This site on a polymerase nucleotidyl transferase domain-containing protein from Desulfovibrionaceae posed a problem of mixed chemistry. Hydrophobic helical surface lay between a cluster of acids and a lysine-bearing loop, presenting the antibody Fv with nonpolar groups and both signs of charge. All structures and effects described here came from computational prediction, and none was measured.

Target: MTATTQTKHPPAGLEALATQIRPVLERYGVVSASVFGSLARGEERPESDVDLLVEFDANATLLTLAGLEAELCRELGREVDVVTPRGLKKMIRPQVMAEQVRIYG

Starting Fv: VH: EVKLDETGGGLVQPGRPMKLSCVASGFTFSDTDMNWVRQSPEKGLEWVAQIESKPNGGETYYSDSVKGRFTISRDDSKSSVYLQMNNLRAEDMGIYYCTSHKSRRYYWGQGTLVTVSA VL: DVVMTQTPLSLPVSLGDQASISCRSSQSLLLDNGNRFLHWYLQKPGQSPKLLIYKILLRLSGVPDRFSGSGSGTDFTLKISRVEAEDLGVYFCSQYSPDSWTFGGGTKLEIK

Numbering is sequential along each chain. Binder residues are marked VH or VL, and unmarked residues belong to the target. Each mutant was compared with its parent, the best design up to that point.

The first mutant was VH S103->K + VH R105->N, in CDR-H3. The serine had hydrogen-bonded to D49, and the arginine had formed salt bridges with D49 and E79. Predicted binding was on par with the parent. The lysine paired with D49 and D51 and lay against D81, while the asparagine made no lasting contact, so gain and loss may have cancelled.

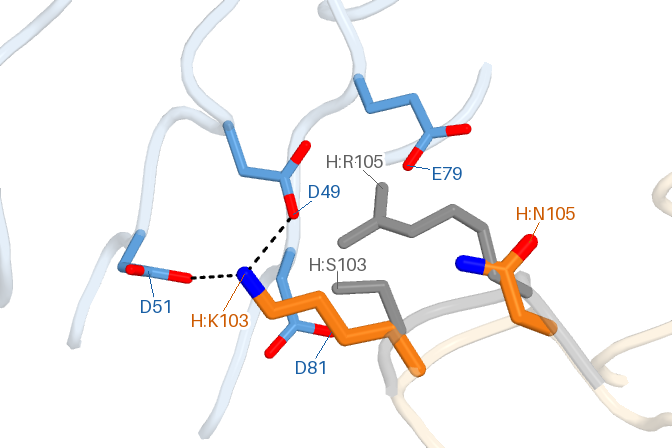
VH S103->K + VH R105->N, with old side chains gray, new ones orange, and target D49, D51, E79 and D81 blue. Only one of the repeated predictions is pictured each time, with dashes for its possible hydrogen bonds; only those that persist from model to model count as bonds in the text.

In VH K102->I + VL P98->R, the lysine had grazed D49 and the proline had rested on K89. Modelled binding deteriorated, and the complex could not be placed reliably. An arginine near K89 may have been repelled, though either change could have been responsible.

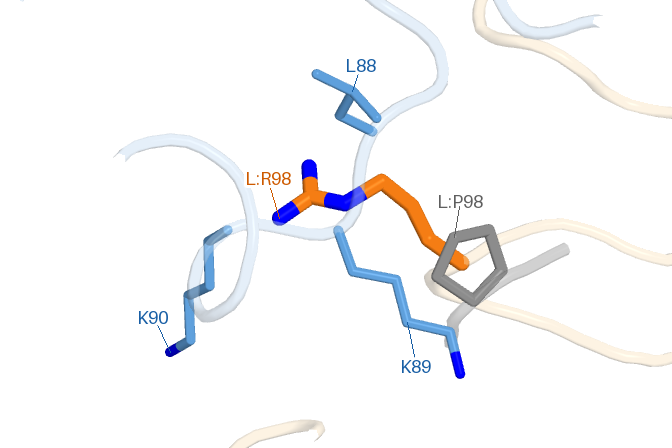
VL P98->R with target L88, K89 and K90.

VH D33->I + VH S103->K replaced a salt-bridge partner of K89 and the serine bonded to D49. Predicted affinity was essentially unchanged. The lysine again paired with D49 and D51, but the isoleucine only brushed K89, and VL N35 left G87. One ionic interaction had plausibly been traded for another.

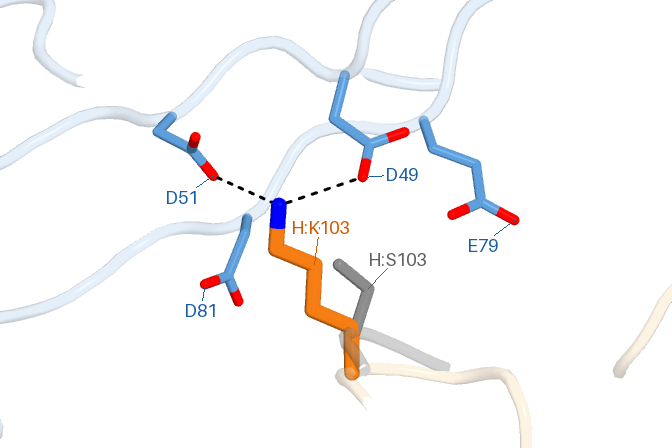
VH S103->K with target D49, D51, E79 and D81.

VL I56->K + VL L57->V altered neighboring CDR-L2 residues that had both leaned on L63. This looked like a large step backward in the model, which found no dependable binding arrangement. A charge and a shorter branch probably made a poor cover for an exposed helical leucine.

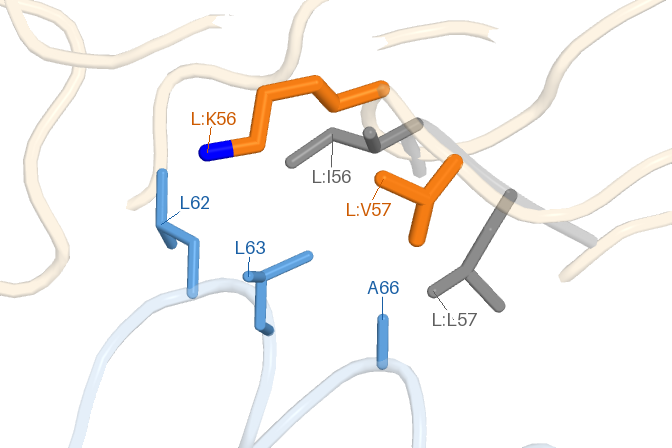
VL I56->K + VL L57->V with target L62, L63 and A66.

In VL L31->N + VL L57->F, the first leucine had nestled among A60, T61, L62 and L65, and the second against L63. The mutant was predicted to be a far poorer binder, with an uncertain pose. A polar amide may have been ill suited to that largely nonpolar patch, or the ring too bulky beside L63.

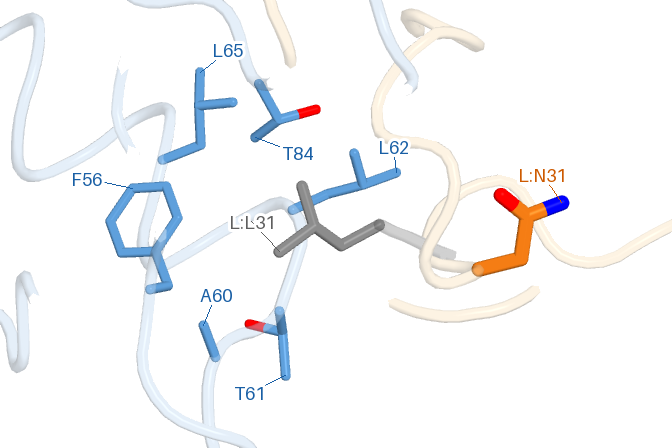
VL L31->N laid onto the parent's pose, with target F56, A60, T61, L62, L65 and T84.

VH R104->N + VH R105->E replaced one arginine lying along E79 and another bridging D49 and E79. Computed binding weakened, and no trustworthy pose emerged. Removing positive charge and adding an acid likely set the loop against the target's carboxylates.

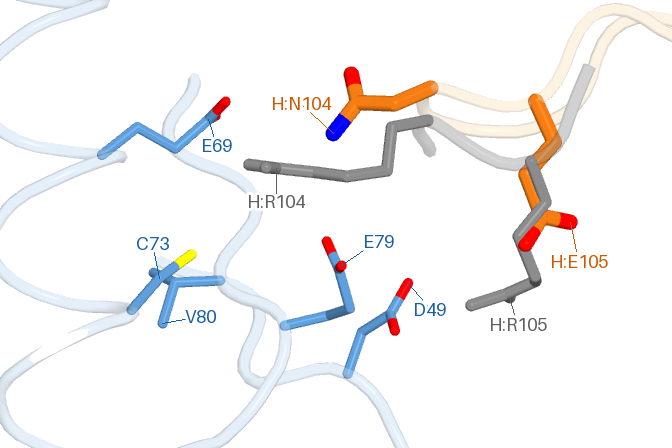
VH R104->N + VH R105->E with target D49, E69, C73, E79 and V80.

In VH G57->N + VL P98->F, the glycine had skimmed M91 and I92, and the proline had rested on K89. Predicted affinity rose, and this became the parent. The phenylalanine spread across G87, L88 and K89, while the asparagine and the backbone of VH P55 hydrogen-bonded to Q95. Broader coverage of the loop and the new polar bonds could each have helped.

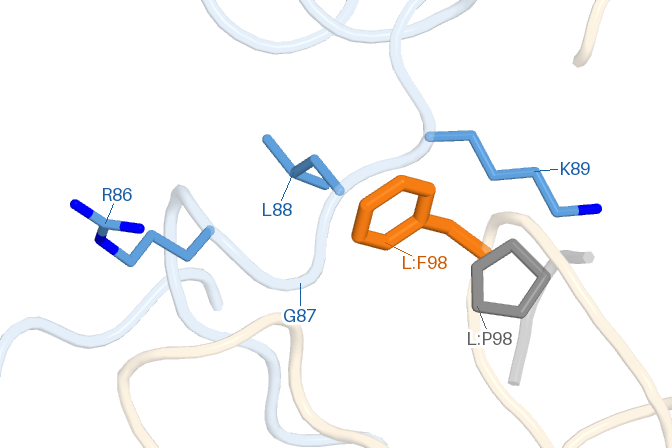
VL P98->F with target R86, G87, L88 and K89.

VL L58->I reshaped a side chain that had sat against A66 and A70. It looked like an improvement in the model and was kept. The isoleucine met E69 and A70, VH R104 gained a salt bridge to E69, and VH N56 and VH N57 settled against K89 and M91, respectively. Contacts were lost between VH Q50 and K89, VH P55 and Q95, and VH K102 and D49. The different branching seemed to reseat the wider interface.

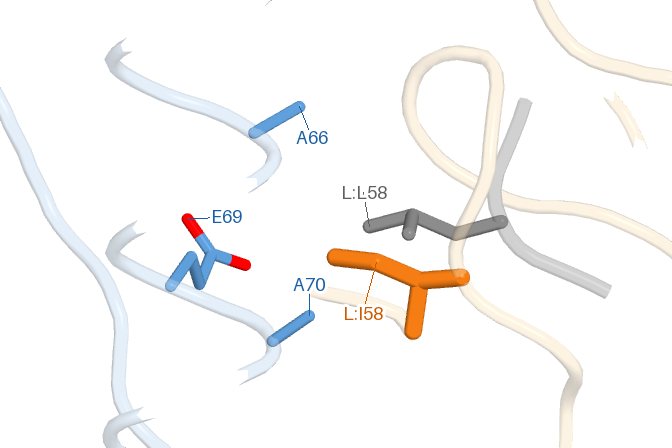
VL L58->I with target A66, E69 and A70.

In VH E52->D + VH S103->K, the glutamate had lain against K89 in a salt bridge, and the serine by then hydrogen-bonded to D81. The mutant was predicted to bind better and became the parent. The aspartate kept the K89 bridge, and the lysine paired with D49 and D51. Unlike in its earlier appearances, the lysine cost no salt bridge elsewhere, which may explain the gain, although the shorter acid or the newer parent could also have mattered.

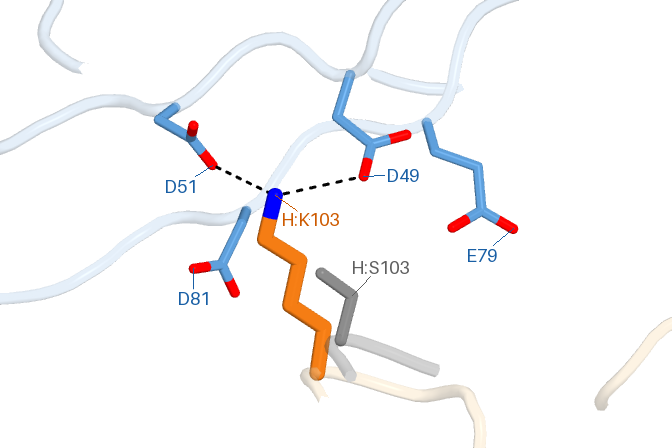
VH S103->K with target D49, D51, E79 and D81.

VH R104->E + VL L30->I replaced an arginine that bridged E69, lay along E79 and hydrogen-bonded to the V80 backbone, and a leucine at the fringe of L62. Modelled binding deteriorated sharply. The glutamate sat near E79, the isoleucine stayed peripheral, and VL K55 slipped off L65. Repulsion between acids was the likeliest cause.

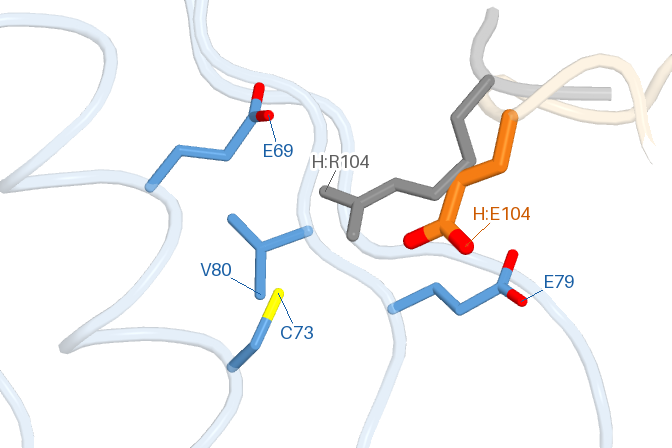
VH R104->E with target E69, C73, E79 and V80.

In VL F37->I + VL Y96->H, the phenylalanine had covered L62 and L65, while the tyrosine had no persistent contact. Predicted affinity increased, and both changes were carried forward. The isoleucine only grazed L62, and the histidine stayed off the target. VL D32 gained a hydrogen bond to T84 and contact with R86, while VL L31 lost L62 and VL N35 lost G87. CDR-L1 may have settled differently, but the contacts gave no clear explanation.

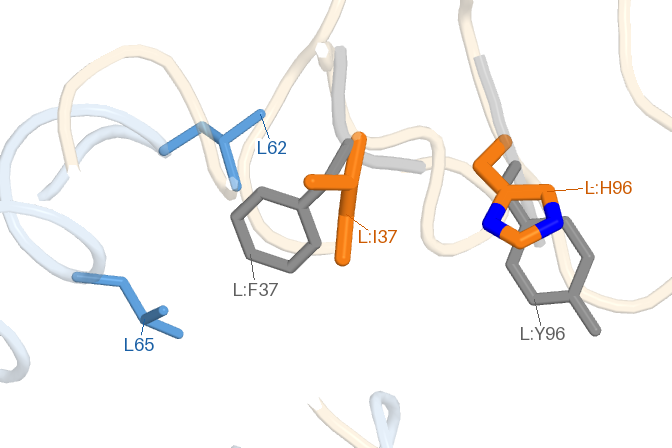
VL F37->I + VL Y96->H with target L62 and L65.

VL L30->E + VL N35->G changed a leucine with no stable contact and an asparagine that just reached G87. The model favored this mutant, and it became the parent. Neither new residue engaged the target, though VL D32 fitted more closely against T84. Any benefit was probably indirect, perhaps through the backbone freedom of glycine.

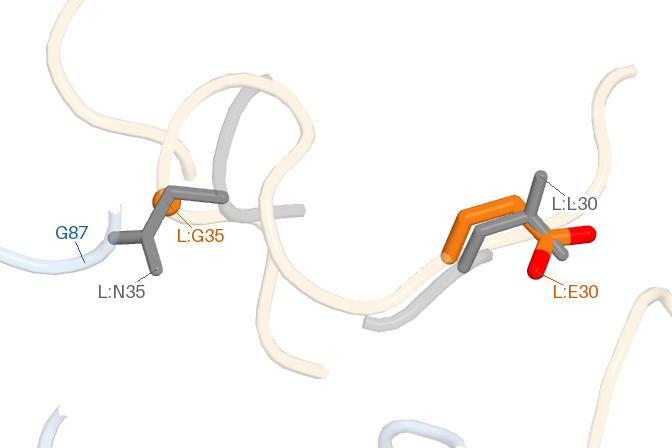
VL L30->E + VL N35->G with target G87.

In VL R36->K + VL L57->T, the arginine had brushed L62, and the leucine had covered L63, A66 and G67. The mutant was predicted to be a poorer binder. The lysine remained marginal, and the threonine scarcely reached L63 and A66. VL L31 also left F56, and VL D32 lost its backbone hydrogen bond with R86. The smaller, more polar threonine likely left the helix underfilled.

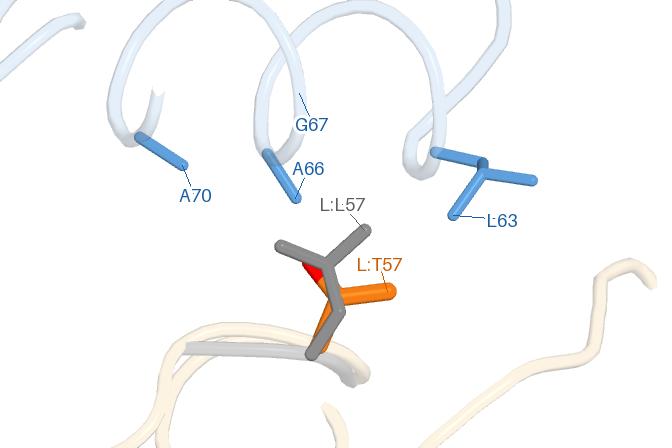
VL L57->T with target L63, A66, G67 and A70.

VH R104->P + VL K55->N replaced the arginine spanning E69, E79 and V80, and a lysine that lay along L65, bridged E69 and D81 and hydrogen-bonded to the V82 backbone. Computed binding fell steeply. The proline retained only E79, the asparagine met A66, and VH K103 swapped its D49 and D51 bridges for D81. Leaving E69 without either cationic partner was probably costly.

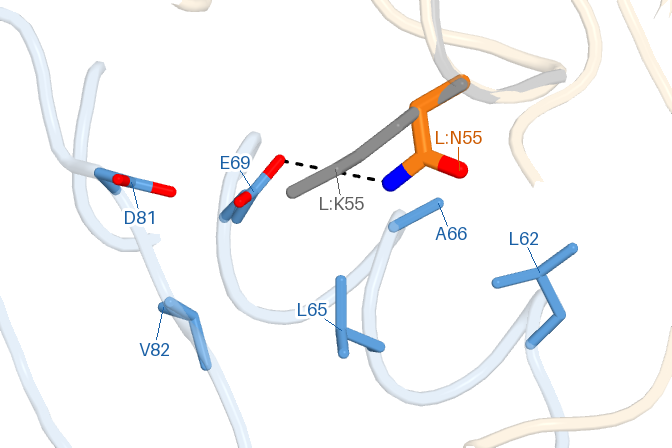
VL K55->N with target L62, L65, A66, E69, D81 and V82.

VH R104->W + VL F98->D exchanged that same arginine and the ring covering G87, L88 and K89. Predicted affinity dropped substantially. The tryptophan lay across D49, E79, V80 and D81 but could form no salt bridge, and the aspartate hardly met L88 and K89. VH D52 loosened against K89, and VL D32 lost its backbone bond with R86. Bulk seemed no substitute for charge, nor charge for the ring, though the effects were not separated.

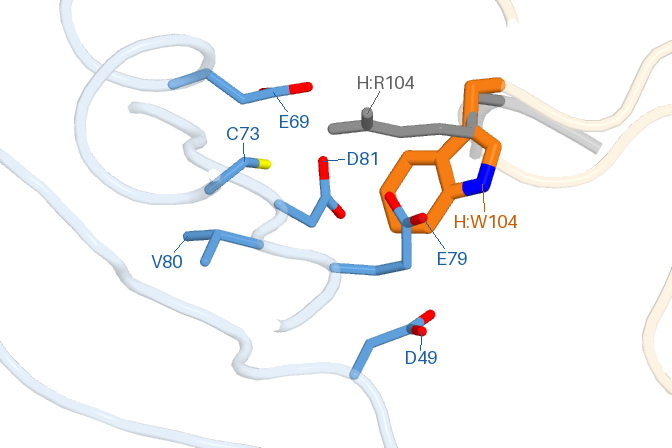
VH R104->W with target D49, E69, C73, E79, V80 and D81.

In VH R105->M + VL F98->L, the arginine had bridged D49 and E79, and the phenylalanine had spanned G87, L88 and K89. This looked like a step backward in the model. The methionine found no regular partner, and the leucine kept G87 and K89 but not L88. Lost charge pairing and reduced coverage could both have contributed.

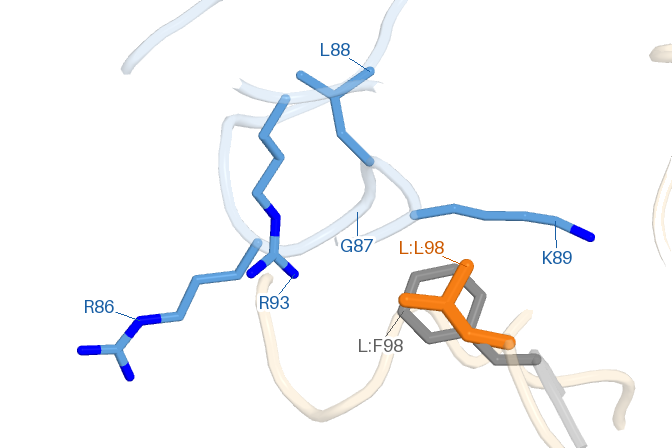
VL F98->L with target R86, G87, L88, K89 and R93.

The best design was therefore the VL L30->E + VL N35->G mutant, which inherited VH E52->D, VH G57->N, VH S103->K, VL F37->I, VL L58->I, VL Y96->H and VL P98->F. It was predicted to bind far better than the starting Fv, with a confidently modelled interface.

Final Fv: VH: EVKLDETGGGLVQPGRPMKLSCVASGFTFSDTDMNWVRQSPEKGLEWVAQIDSKPNNGETYYSDSVKGRFTISRDDSKSSVYLQMNNLRAEDMGIYYCTSHKKRRYYWGQGTLVTVSA VL: DVVMTQTPLSLPVSLGDQASISCRSSQSLELDNGGRILHWYLQKPGQSPKLLIYKILIRLSGVPDRFSGSGSGTDFTLKISRVEAEDLGVYFCSQHSFDSWTFGGGTKLEIK

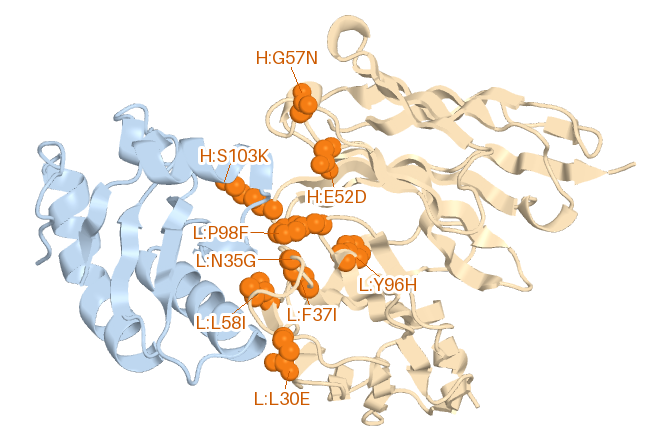
The whole final complex, with the target pale blue, the binder pale orange, and side chains that differ from the start as orange spheres.

For this target, the predictions favored long cationic side chains facing the acids: VH K103 at D49 and D51, VH R104 at E69, VH R105 at D49 and E79, and VL K55 at E69 and D81. Over the helical patch from L62 to A70, they favored aliphatic residues, namely VL L31, VL I56, VL L57 and VL I58. Around K89 they favored the acids VH D33 and VH D52, with the aromatic VL F98 covering the loop, while VL D32 held T84 and R86 nearby. The models argued against neutralizing or reversing the positive charges, putting polar groups on the hydrophobic patch, or replacing leucine at VL 57 or phenylalanine at VL 98. Only VL L58->I was tested alone, so the other preferences were inferred from paired changes and their modelled contacts.